Scientist: The target is riboflavin kinase from Caulobacter, possibly just one domain of it.
Target sequence: MRVIVGVVARGLQLGRQLGFPTANIPLAEEPPVRTGVYVVRSRLADGRAFFGVASVGCNPTIPKTAPVLEVWLFDFDEDIYDQMLSTELLAYLRPEEQFASVTALIDQVFADAEEARRYCKDHDLRLT
Starting binder, which is the first working design: SEERERRRRIVRREIEELREFLEKQGLSYVLEEENEEELLEDDPAFVRFVLKTIKALFEKNGYEVNLDFDDEGIGYLASLKRQ

Predicted complex (target, then binder):
């Protein structure tokens, strides 16, 4: 499993799927991974780690097609804007999807969060 | 403008679908607290409404959710805890 490292920018994690302007979180990652939604474990510079859900997508307007990572961490309520975040992609949940409505997007966001928590519990994953 | 009117039509449709969704969830108050004309004209306002809807849905299902906003008023989900 590859780890993506990047600086956290503020933005709406779901804004790209809603079609509204959002801040992207460009991360340097080699090699590229399949685009989609993942269960993740992210680690702060101070060593604390948190599970979450992230989406990986390619912005066609960015030269050299670096992946863009949008991360939503569980059990985390601190402002880490401008801080480094290391994100390990633990499991692939689904491809990115263009939703027929915002309501469909909302339902999927809830399902993703529930599936990610279940995955971490079922696999006895540790924040180490 | 033509782009403005097209955008308003799209957002109006989304608002009506969200109204039905919220009513089914017992969360009608989320839309009732909004200024619907503002949602049609201001993308950040519509995004904040969607975030408030997500927050309300998660909280109904046993999560503690916090919203935060940047200096330009664009919101994001700050944290999610399951009790």
Every structure and every binding effect we discuss is computed; none has been measured.

Scientist: Take Phe46Gln, in the binder's fourth helix, together with Lys81Leu, in its second strand. Does this variant bind more tightly than the working design?

Colleague: No, binding is predicted to be far weaker, so the working design stays. Before the edits, the binder's Phe46 rests on the target's Val102, and its Lys81 lies against the target's Asp75. Afterwards neither new residue is placed reliably. Glutamine is a more polar partner for valine, and leucine gives up a positive charge beside an aspartate, which probably hurts. The two edits can't be separated.

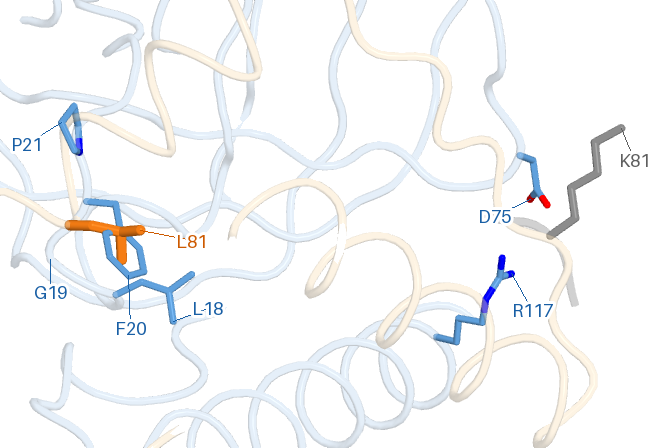
Close-up of Lys81Leu laid onto the earlier design's pose, with the old side chain gray, the new one orange and target residues, including Asp75 and Arg117, blue. Throughout, dashed lines are the polar contacts of just the one model drawn; the text counts only contacts that most of the models share.

Scientist: Now the first helix, with Glu14Pro and Glu17Gln. Is this variant likely to be stickier toward the target?

Colleague: No, it is expected to be much less sticky, and it is dropped. In the working design, the binder's Glu14 touches the target's Ser101 and Val102 and hydrogen-bonds to the backbone of Val102, while Glu17 hydrogen-bonds to Ser101. With both edits, no trustworthy docking emerges. Proline tends to disrupt helices, so it is a likely culprit, though the pair was only tried together.

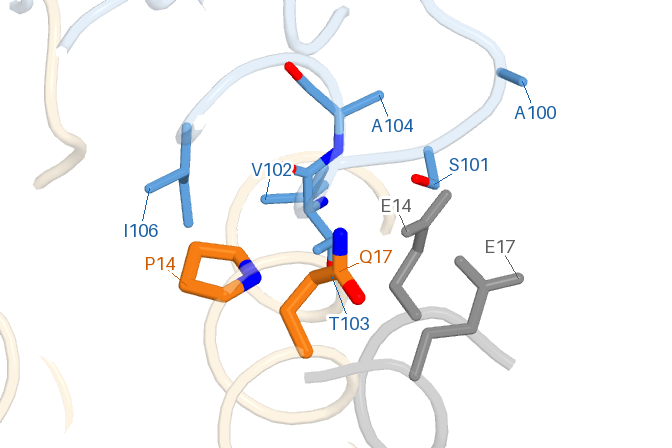
Close-up of Glu14Pro and Glu17Gln laid onto the earlier design's pose, with the target's Ser101, Val102 and Thr103 among the residues drawn.

Scientist: Glu14 again, this time Glu14Arg, with Phe58Met in the fourth helix. Could that weaken the interaction?

Colleague: Yes, the prediction is a large loss, and the working design is unchanged. The binder's Phe58 sits among the target's Trp72, Val109, Phe110 and Ala113, and Glu14 holds the Val102 backbone. The variant keeps neither set of contacts with any certainty. Methionine is greasy but not aromatic, so it may be a poorer partner for Trp72 and Phe110. Arginine also reverses the charge at position 14, so the blame is shared.

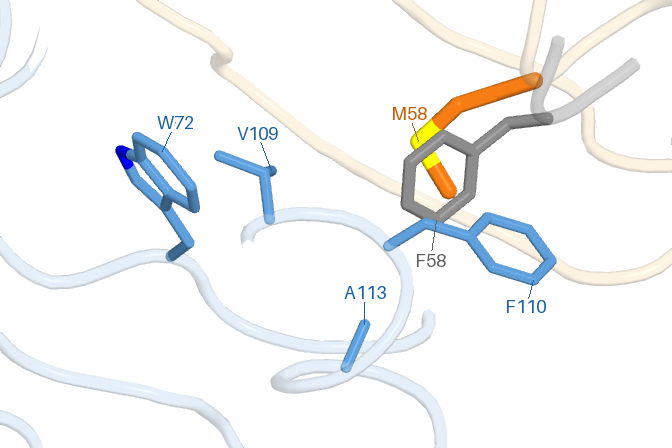
Close-up of Phe58Met beside the target's Trp72, Val109, Phe110 and Ala113.

Scientist: Ile54Met is a single edit in the fourth helix. Would it bind better or worse than the working design?

Colleague: Better, by prediction, and it is carried forward. The binder's Ile54 packs against the target's Ile106, and Met54 does the same. The contacts therefore don't explain the gain. A longer, more flexible side chain that is still greasy may simply fit this oily patch more easily. As nothing else changed, the gain belongs to this edit.

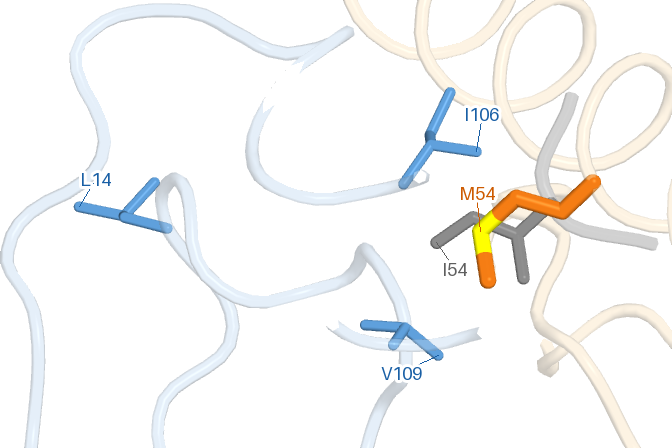
Close-up of Ile54Met with the target's Leu14, Ile106 and Val109.

Scientist: With Met54 in place, consider Glu14His plus Arg82Glu, at the end of the second strand. Does the variant bind more tightly?

Colleague: No, the computed binding is weaker, and the pair is not kept. His14 still touches the target's Val102 but loses the hydrogen bond to its backbone. Arg82 had packed along the target's Arg117 despite their like charges, whereas Glu82 finds no lasting partner. The whole pose moves: the binder's Phe46 leaves Val102 for Phe20, and its Asp68 ends up near the target's Asp79, two negative charges that probably repel. The shift makes it hard to blame either edit.

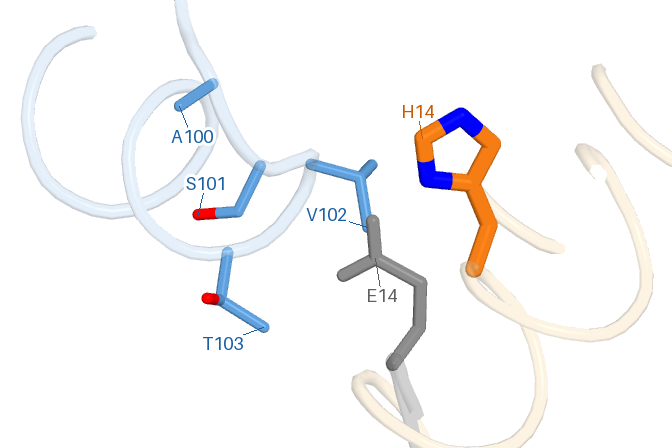
Close-up of Glu14His with the target's Ala100, Ser101, Val102 and Thr103.

Scientist: Next, Phe21Trp in the first helix and Lys81His in the second strand. Is the binder likely to become stickier?

Colleague: Yes, it is predicted to be stickier, and both edits join the working design. Phe21 already packed on the target's Thr103 and Ile106. Trp21 keeps those contacts, reaches Asp107 and hydrogen-bonds to it, something phenylalanine's side chain cannot do. His81 still lies against Asp75. Nearby, the binder's Glu17 gains a hydrogen bond to Thr103. The tryptophan looks like the likelier source of the gain, but the edits weren't tested apart.

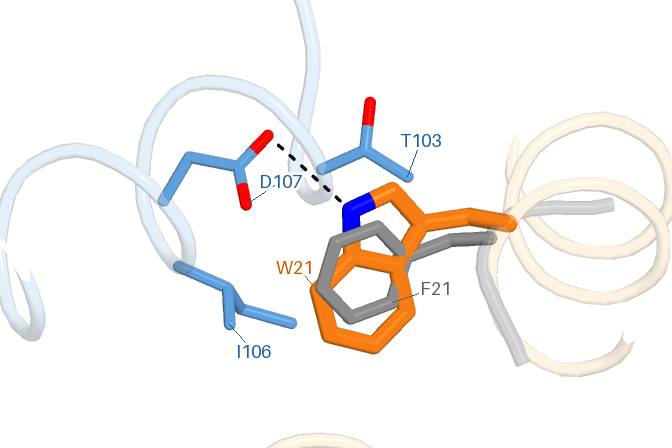
Close-up of Phe21Trp with the target's Thr103, Ile106 and Asp107.

Scientist: What about Glu14Ile with Leu77Ala, in the loop before the second strand? Could that weaken the interaction?

Colleague: Yes, it is expected to weaken it greatly, so the variant is set aside. Glu14 had its hydrogen bond to the Val102 backbone, and the binder's Leu77 covered the target's Trp72. Neither replacement can be located dependably. Isoleucine's side chain cannot hydrogen-bond, and alanine offers little surface to a tryptophan, so either loss might contribute.

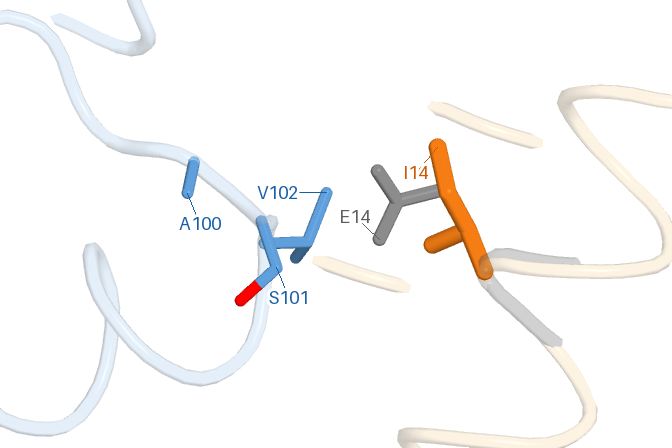
Close-up of Glu14Ile laid onto the earlier design's pose, with the target's Ala100, Ser101 and Val102.

Scientist: Try Glu41Asp in the third helix and Val47Met in the fourth. Would this variant bind better or worse?

Colleague: Better, according to the prediction, and both edits are carried forward. Position 41 has no steady contact with the target before or after. At position 47, valine packed on the target's Leu18, while methionine packs on Leu14. The longer greasy side chain probably suits a leucine neighbour, which makes Val47Met the more plausible contributor, though not a proven one.

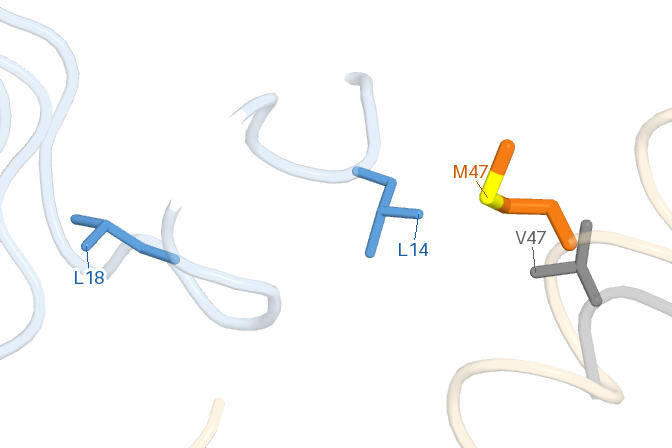
Close-up of Val47Met with the target's Leu14 and Leu18.

Scientist: Then Val65Tyr, in the first strand, with Ile74Val, in the loop after it. Does that bind more tightly?

Colleague: No, the modelled binding is weaker, and the working design stands. Val65 had no firm contact at this stage, and Tyr65 only grazes the target's Trp72. Ile74 had a slight touch on Gln13, which Val74 loses. The binder's Tyr63 even gains a contact with Phe110. These small changes don't really account for the loss.

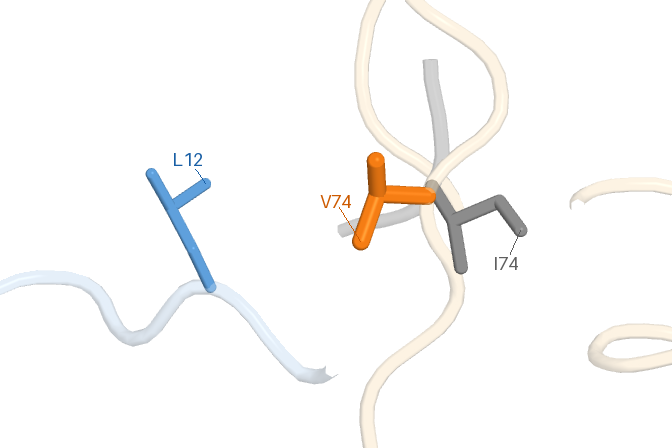
Close-up of Ile74Val with the target's Leu12.

Scientist: Proline at 14 once more, now as Glu14Pro with Ile74Leu. Is it likely to be stickier here?

Colleague: No, it is likely to be far less sticky, by prediction, and it isn't adopted. Pro14 has only a faint touch on the target's Val102, and the backbone hydrogen bond is gone. The binder's Glu17 also loses its hydrogen bonds to Ser101 and Thr103. That fits a disturbed first helix, as proline would be expected to cause. Leu74 makes no steady contact, and its share is unknown.

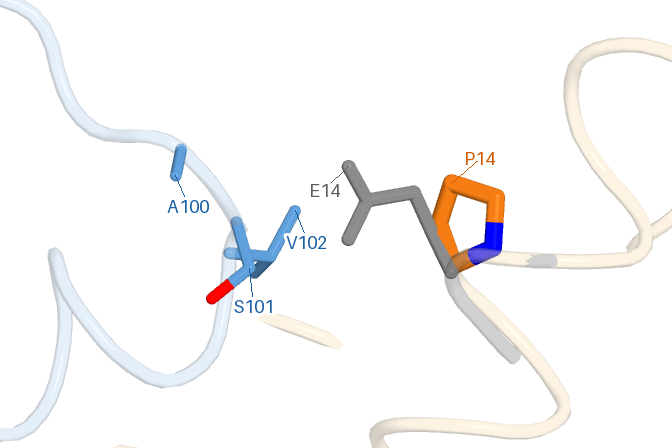
Close-up of Glu14Pro with the target's Ala100, Ser101 and Val102.

Scientist: Two neighbours in the loop before the second strand: Tyr76Asn and Leu77Arg. Could they weaken the interaction?

Colleague: Unlikely; together they are predicted to strengthen it, and the working design takes both. Tyr76 merely brushed the target's Pro21. Asn76 packs on the target's Trp72, Leu73 and Phe76, and hydrogen-bonds to the backbone of Leu73. Leu77 had a marginal touch on Asp79, while Arg77 lies on Pro21. The pose also shifts, bringing the binder's Val65 onto Phe20 and Val50 onto Leu14. Asparagine's polar side chain probably helps by satisfying the Leu73 backbone, but the pair shares the credit.

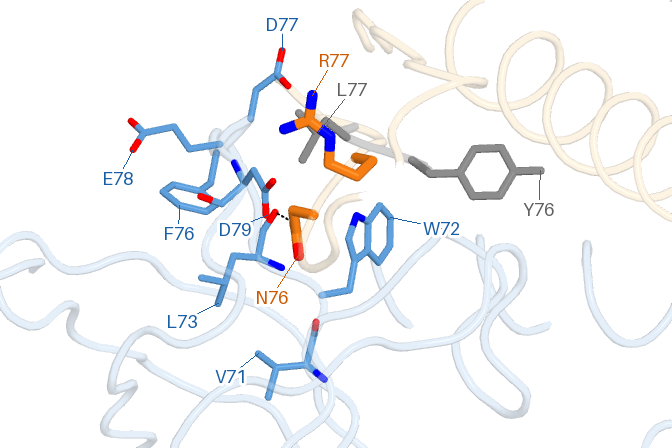
Close-up of Tyr76Asn and Leu77Arg, the old binder laid onto the new pose, with the target's Trp72, Leu73 and Phe76 among the residues drawn.

Scientist: Val65 now touches the target, so consider Val65Ala alone. Better or worse than the working design?

Colleague: Far worse, by prediction, and the valine stays. Val65 packs on the target's Phe20, but Ala65 reaches nothing steadily. Contacts from the fourth helix go too: Val50 and Leu51 with Leu14, and Met54 with Gly19. Alanine is probably too small to cover Phe20. With no second edit, the loss can be pinned on this position.

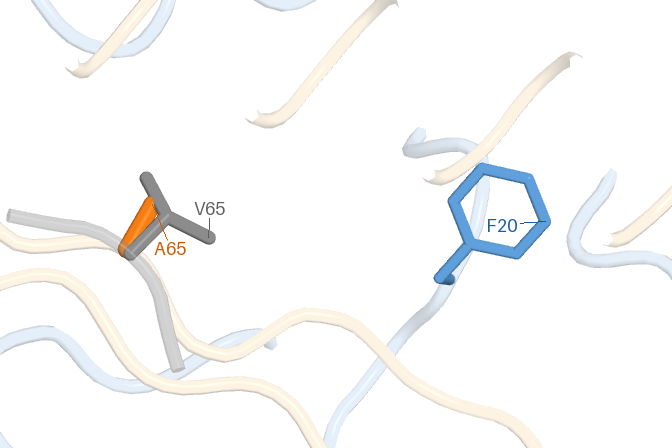
Close-up of Val65Ala with the target's Phe20.

Scientist: Asn61Asp, near the end of the fourth helix, and Asn66Ile, in the first strand. Does this pair tighten binding?

Colleague: No, binding is predicted to be much weaker, and the pair is rejected. The binder's Asn61 packs on the target's Phe110, and its Asn66 has a glancing contact with Asp77. No dependable arrangement survives the edits. Aspartate puts a negative charge against an aromatic ring, which is likely unfavourable, but Asn66Ile may matter as well.

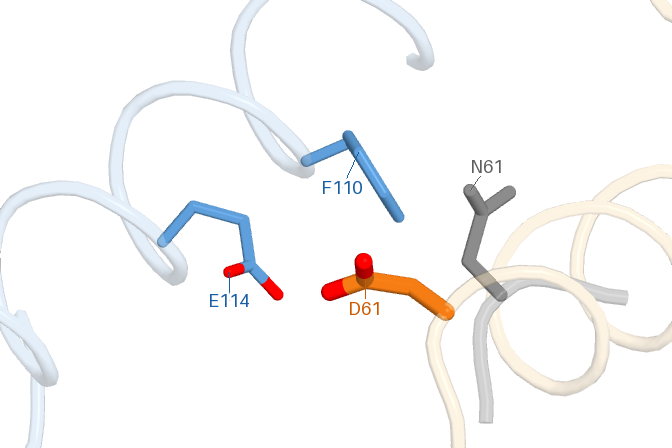
Close-up of Asn61Asp with the target's Phe110 and Glu114.

Scientist: Two larger aromatics next: Thr53Trp in the fourth helix and Asn76Phe in the loop. Is the binder likely to get stickier?

Colleague: No, it is expected to become far less sticky, and nothing is carried over. Thr53 packs on the target's Ile106, and Asn76 holds the Leu73 backbone. With both replaced, the predicted placement is unreliable. Phenylalanine's side chain cannot make that hydrogen bond, and tryptophan may be too bulky at 53. Which matters more is open.

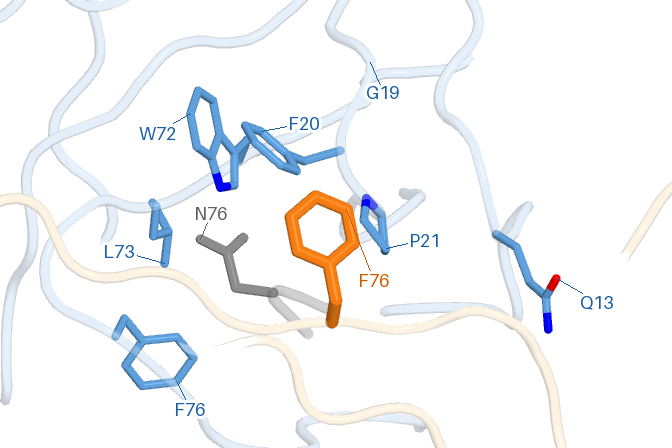
Close-up of Asn76Phe laid onto the earlier design's pose, with the target's Phe20, Trp72, Leu73 and Phe76 among the residues drawn.

Scientist: Val50Asn in the fourth helix, with Ala78Met in the second strand. Could that weaken the interaction?

Colleague: Yes, the computed effect is a large weakening, and the working design holds. Val50 packs on the target's Leu14 and Val102, where a polar asparagine is probably a poor match. Ala78 packs on Phe20 while its own backbone hydrogen-bonds to Trp72, and the bulkier methionine may crowd that spot. The variant gives no pose firm enough to tell the two effects apart.

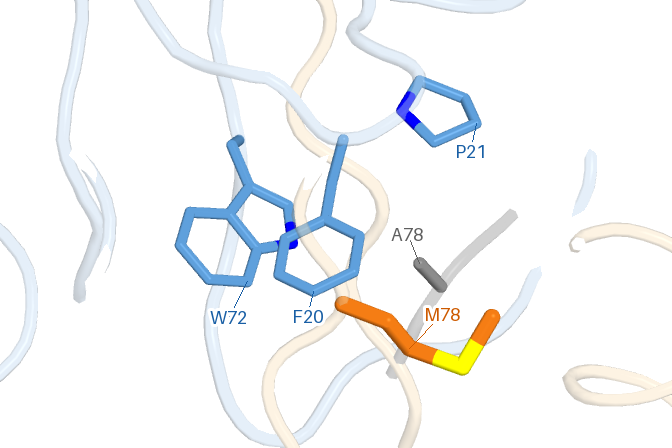
Close-up of Ala78Met laid onto the earlier design's pose, with the target's Phe20, Pro21 and Trp72.

Scientist: Phe58Trp in the fourth helix, plus Ile74Tyr in the loop. Would this bind better or worse?

Colleague: Worse, the prediction says, so Phe58 and Ile74 remain. Trp58 keeps the target's Trp72, Phe110 and Ala113 but gives up Phe20 and Val109. Tyr74 swaps a contact with Arg10 for faint ones with Leu12 and Gln13. The binder's Val65 and Leu67 also come off Phe20. Tryptophan's extra size probably disturbs the packing, though Tyr74 may contribute.

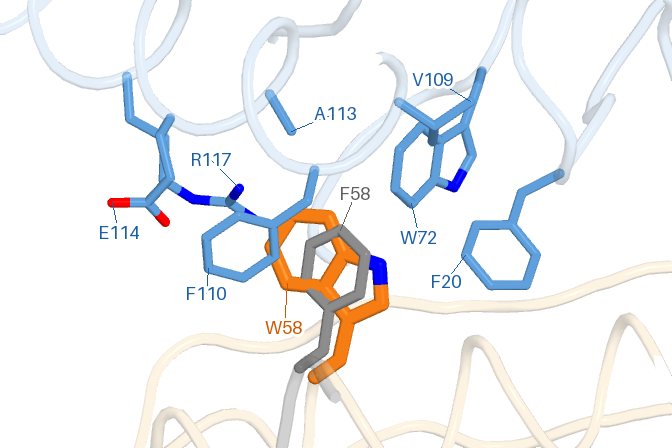
Close-up of Phe58Trp with the target's Phe20, Trp72, Val109 and Phe110 among the residues drawn.

Scientist: Glu14Ile again, now with Asp71Gly, in the loop after the first strand. Does it bind more tightly?

Colleague: No, much weaker binding is predicted, and the working design is kept. Glu14 still touches Ser101 and Val102 and holds the Val102 backbone, a bond isoleucine's side chain cannot replace. Asp71 had no steady contact, so the interface doesn't show what Gly71 does. The new pose is too uncertain to read further.

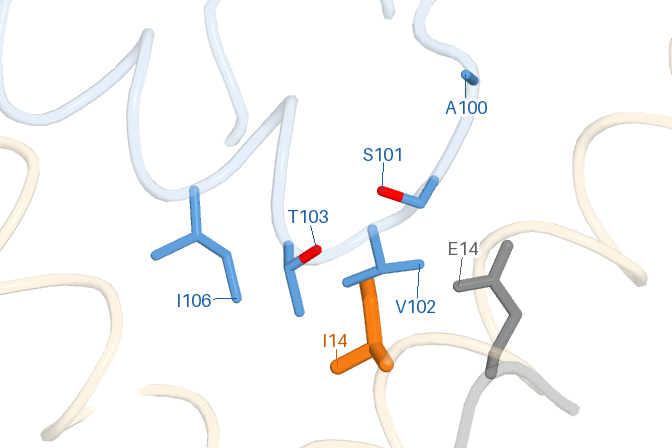
Close-up of Glu14Ile laid onto the earlier design's pose, with the target's Ser101, Val102 and Thr103 among the residues drawn.

Scientist: So which design is the overall best?

Colleague: The one carrying Ile54Met, Phe21Trp, Lys81His, Glu41Asp, Val47Met, Tyr76Asn and Leu77Arg. It is predicted to bind far better than the start, with a confidently modelled interface.
Final binder: SEERERRRRIVRREIEELREWLEKQGLSYVLEEENEEELLDDDPAFMRFVLKTMKALFEKNGYEVNLDFDDEGIGNRASLHRQ

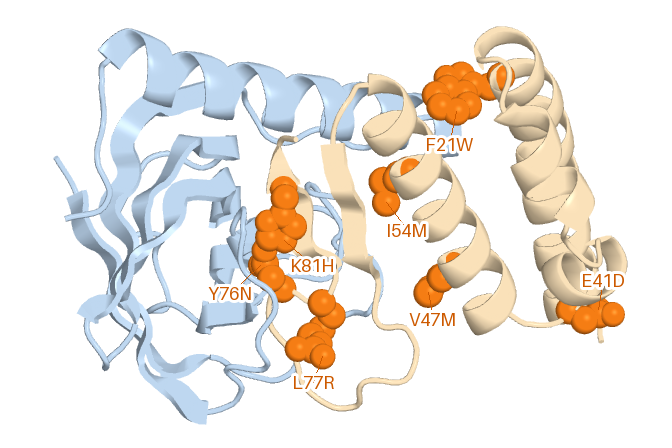
The whole final complex, target pale blue and binder pale orange, with the side chains that differ from the start as orange spheres.

Scientist: What does this target want from a binder?

Colleague: The predictions favor a greasy fourth helix facing the target's Leu14, Phe20, Ile106, Val109 and Phe110. Methionine at 54 is the clearest gain there, and methionine at 47 came with another gain. Phenylalanine at 58 outlasted methionine and tryptophan, though each was tried with a second edit. In the first strand, position 65 needs enough bulk to cover Phe20: alanine alone was costly.

On the first helix, they favor glutamate at 14, hydrogen-bonded to the Val102 backbone. Proline, arginine, histidine and isoleucine all fared worse there, always with a partner edit. Tryptophan at 21 seems to suit Thr103, Ile106 and Asp107.

Along the edge near Trp72, Leu73 and Asp75, asparagine at 76 and a polar residue at 81 look favorable, again from paired edits. What to avoid, as far as these predictions go, is proline in the first helix, polar residues at greasy positions such as 46 and 50, and greasy ones where a hydrogen bond is being made.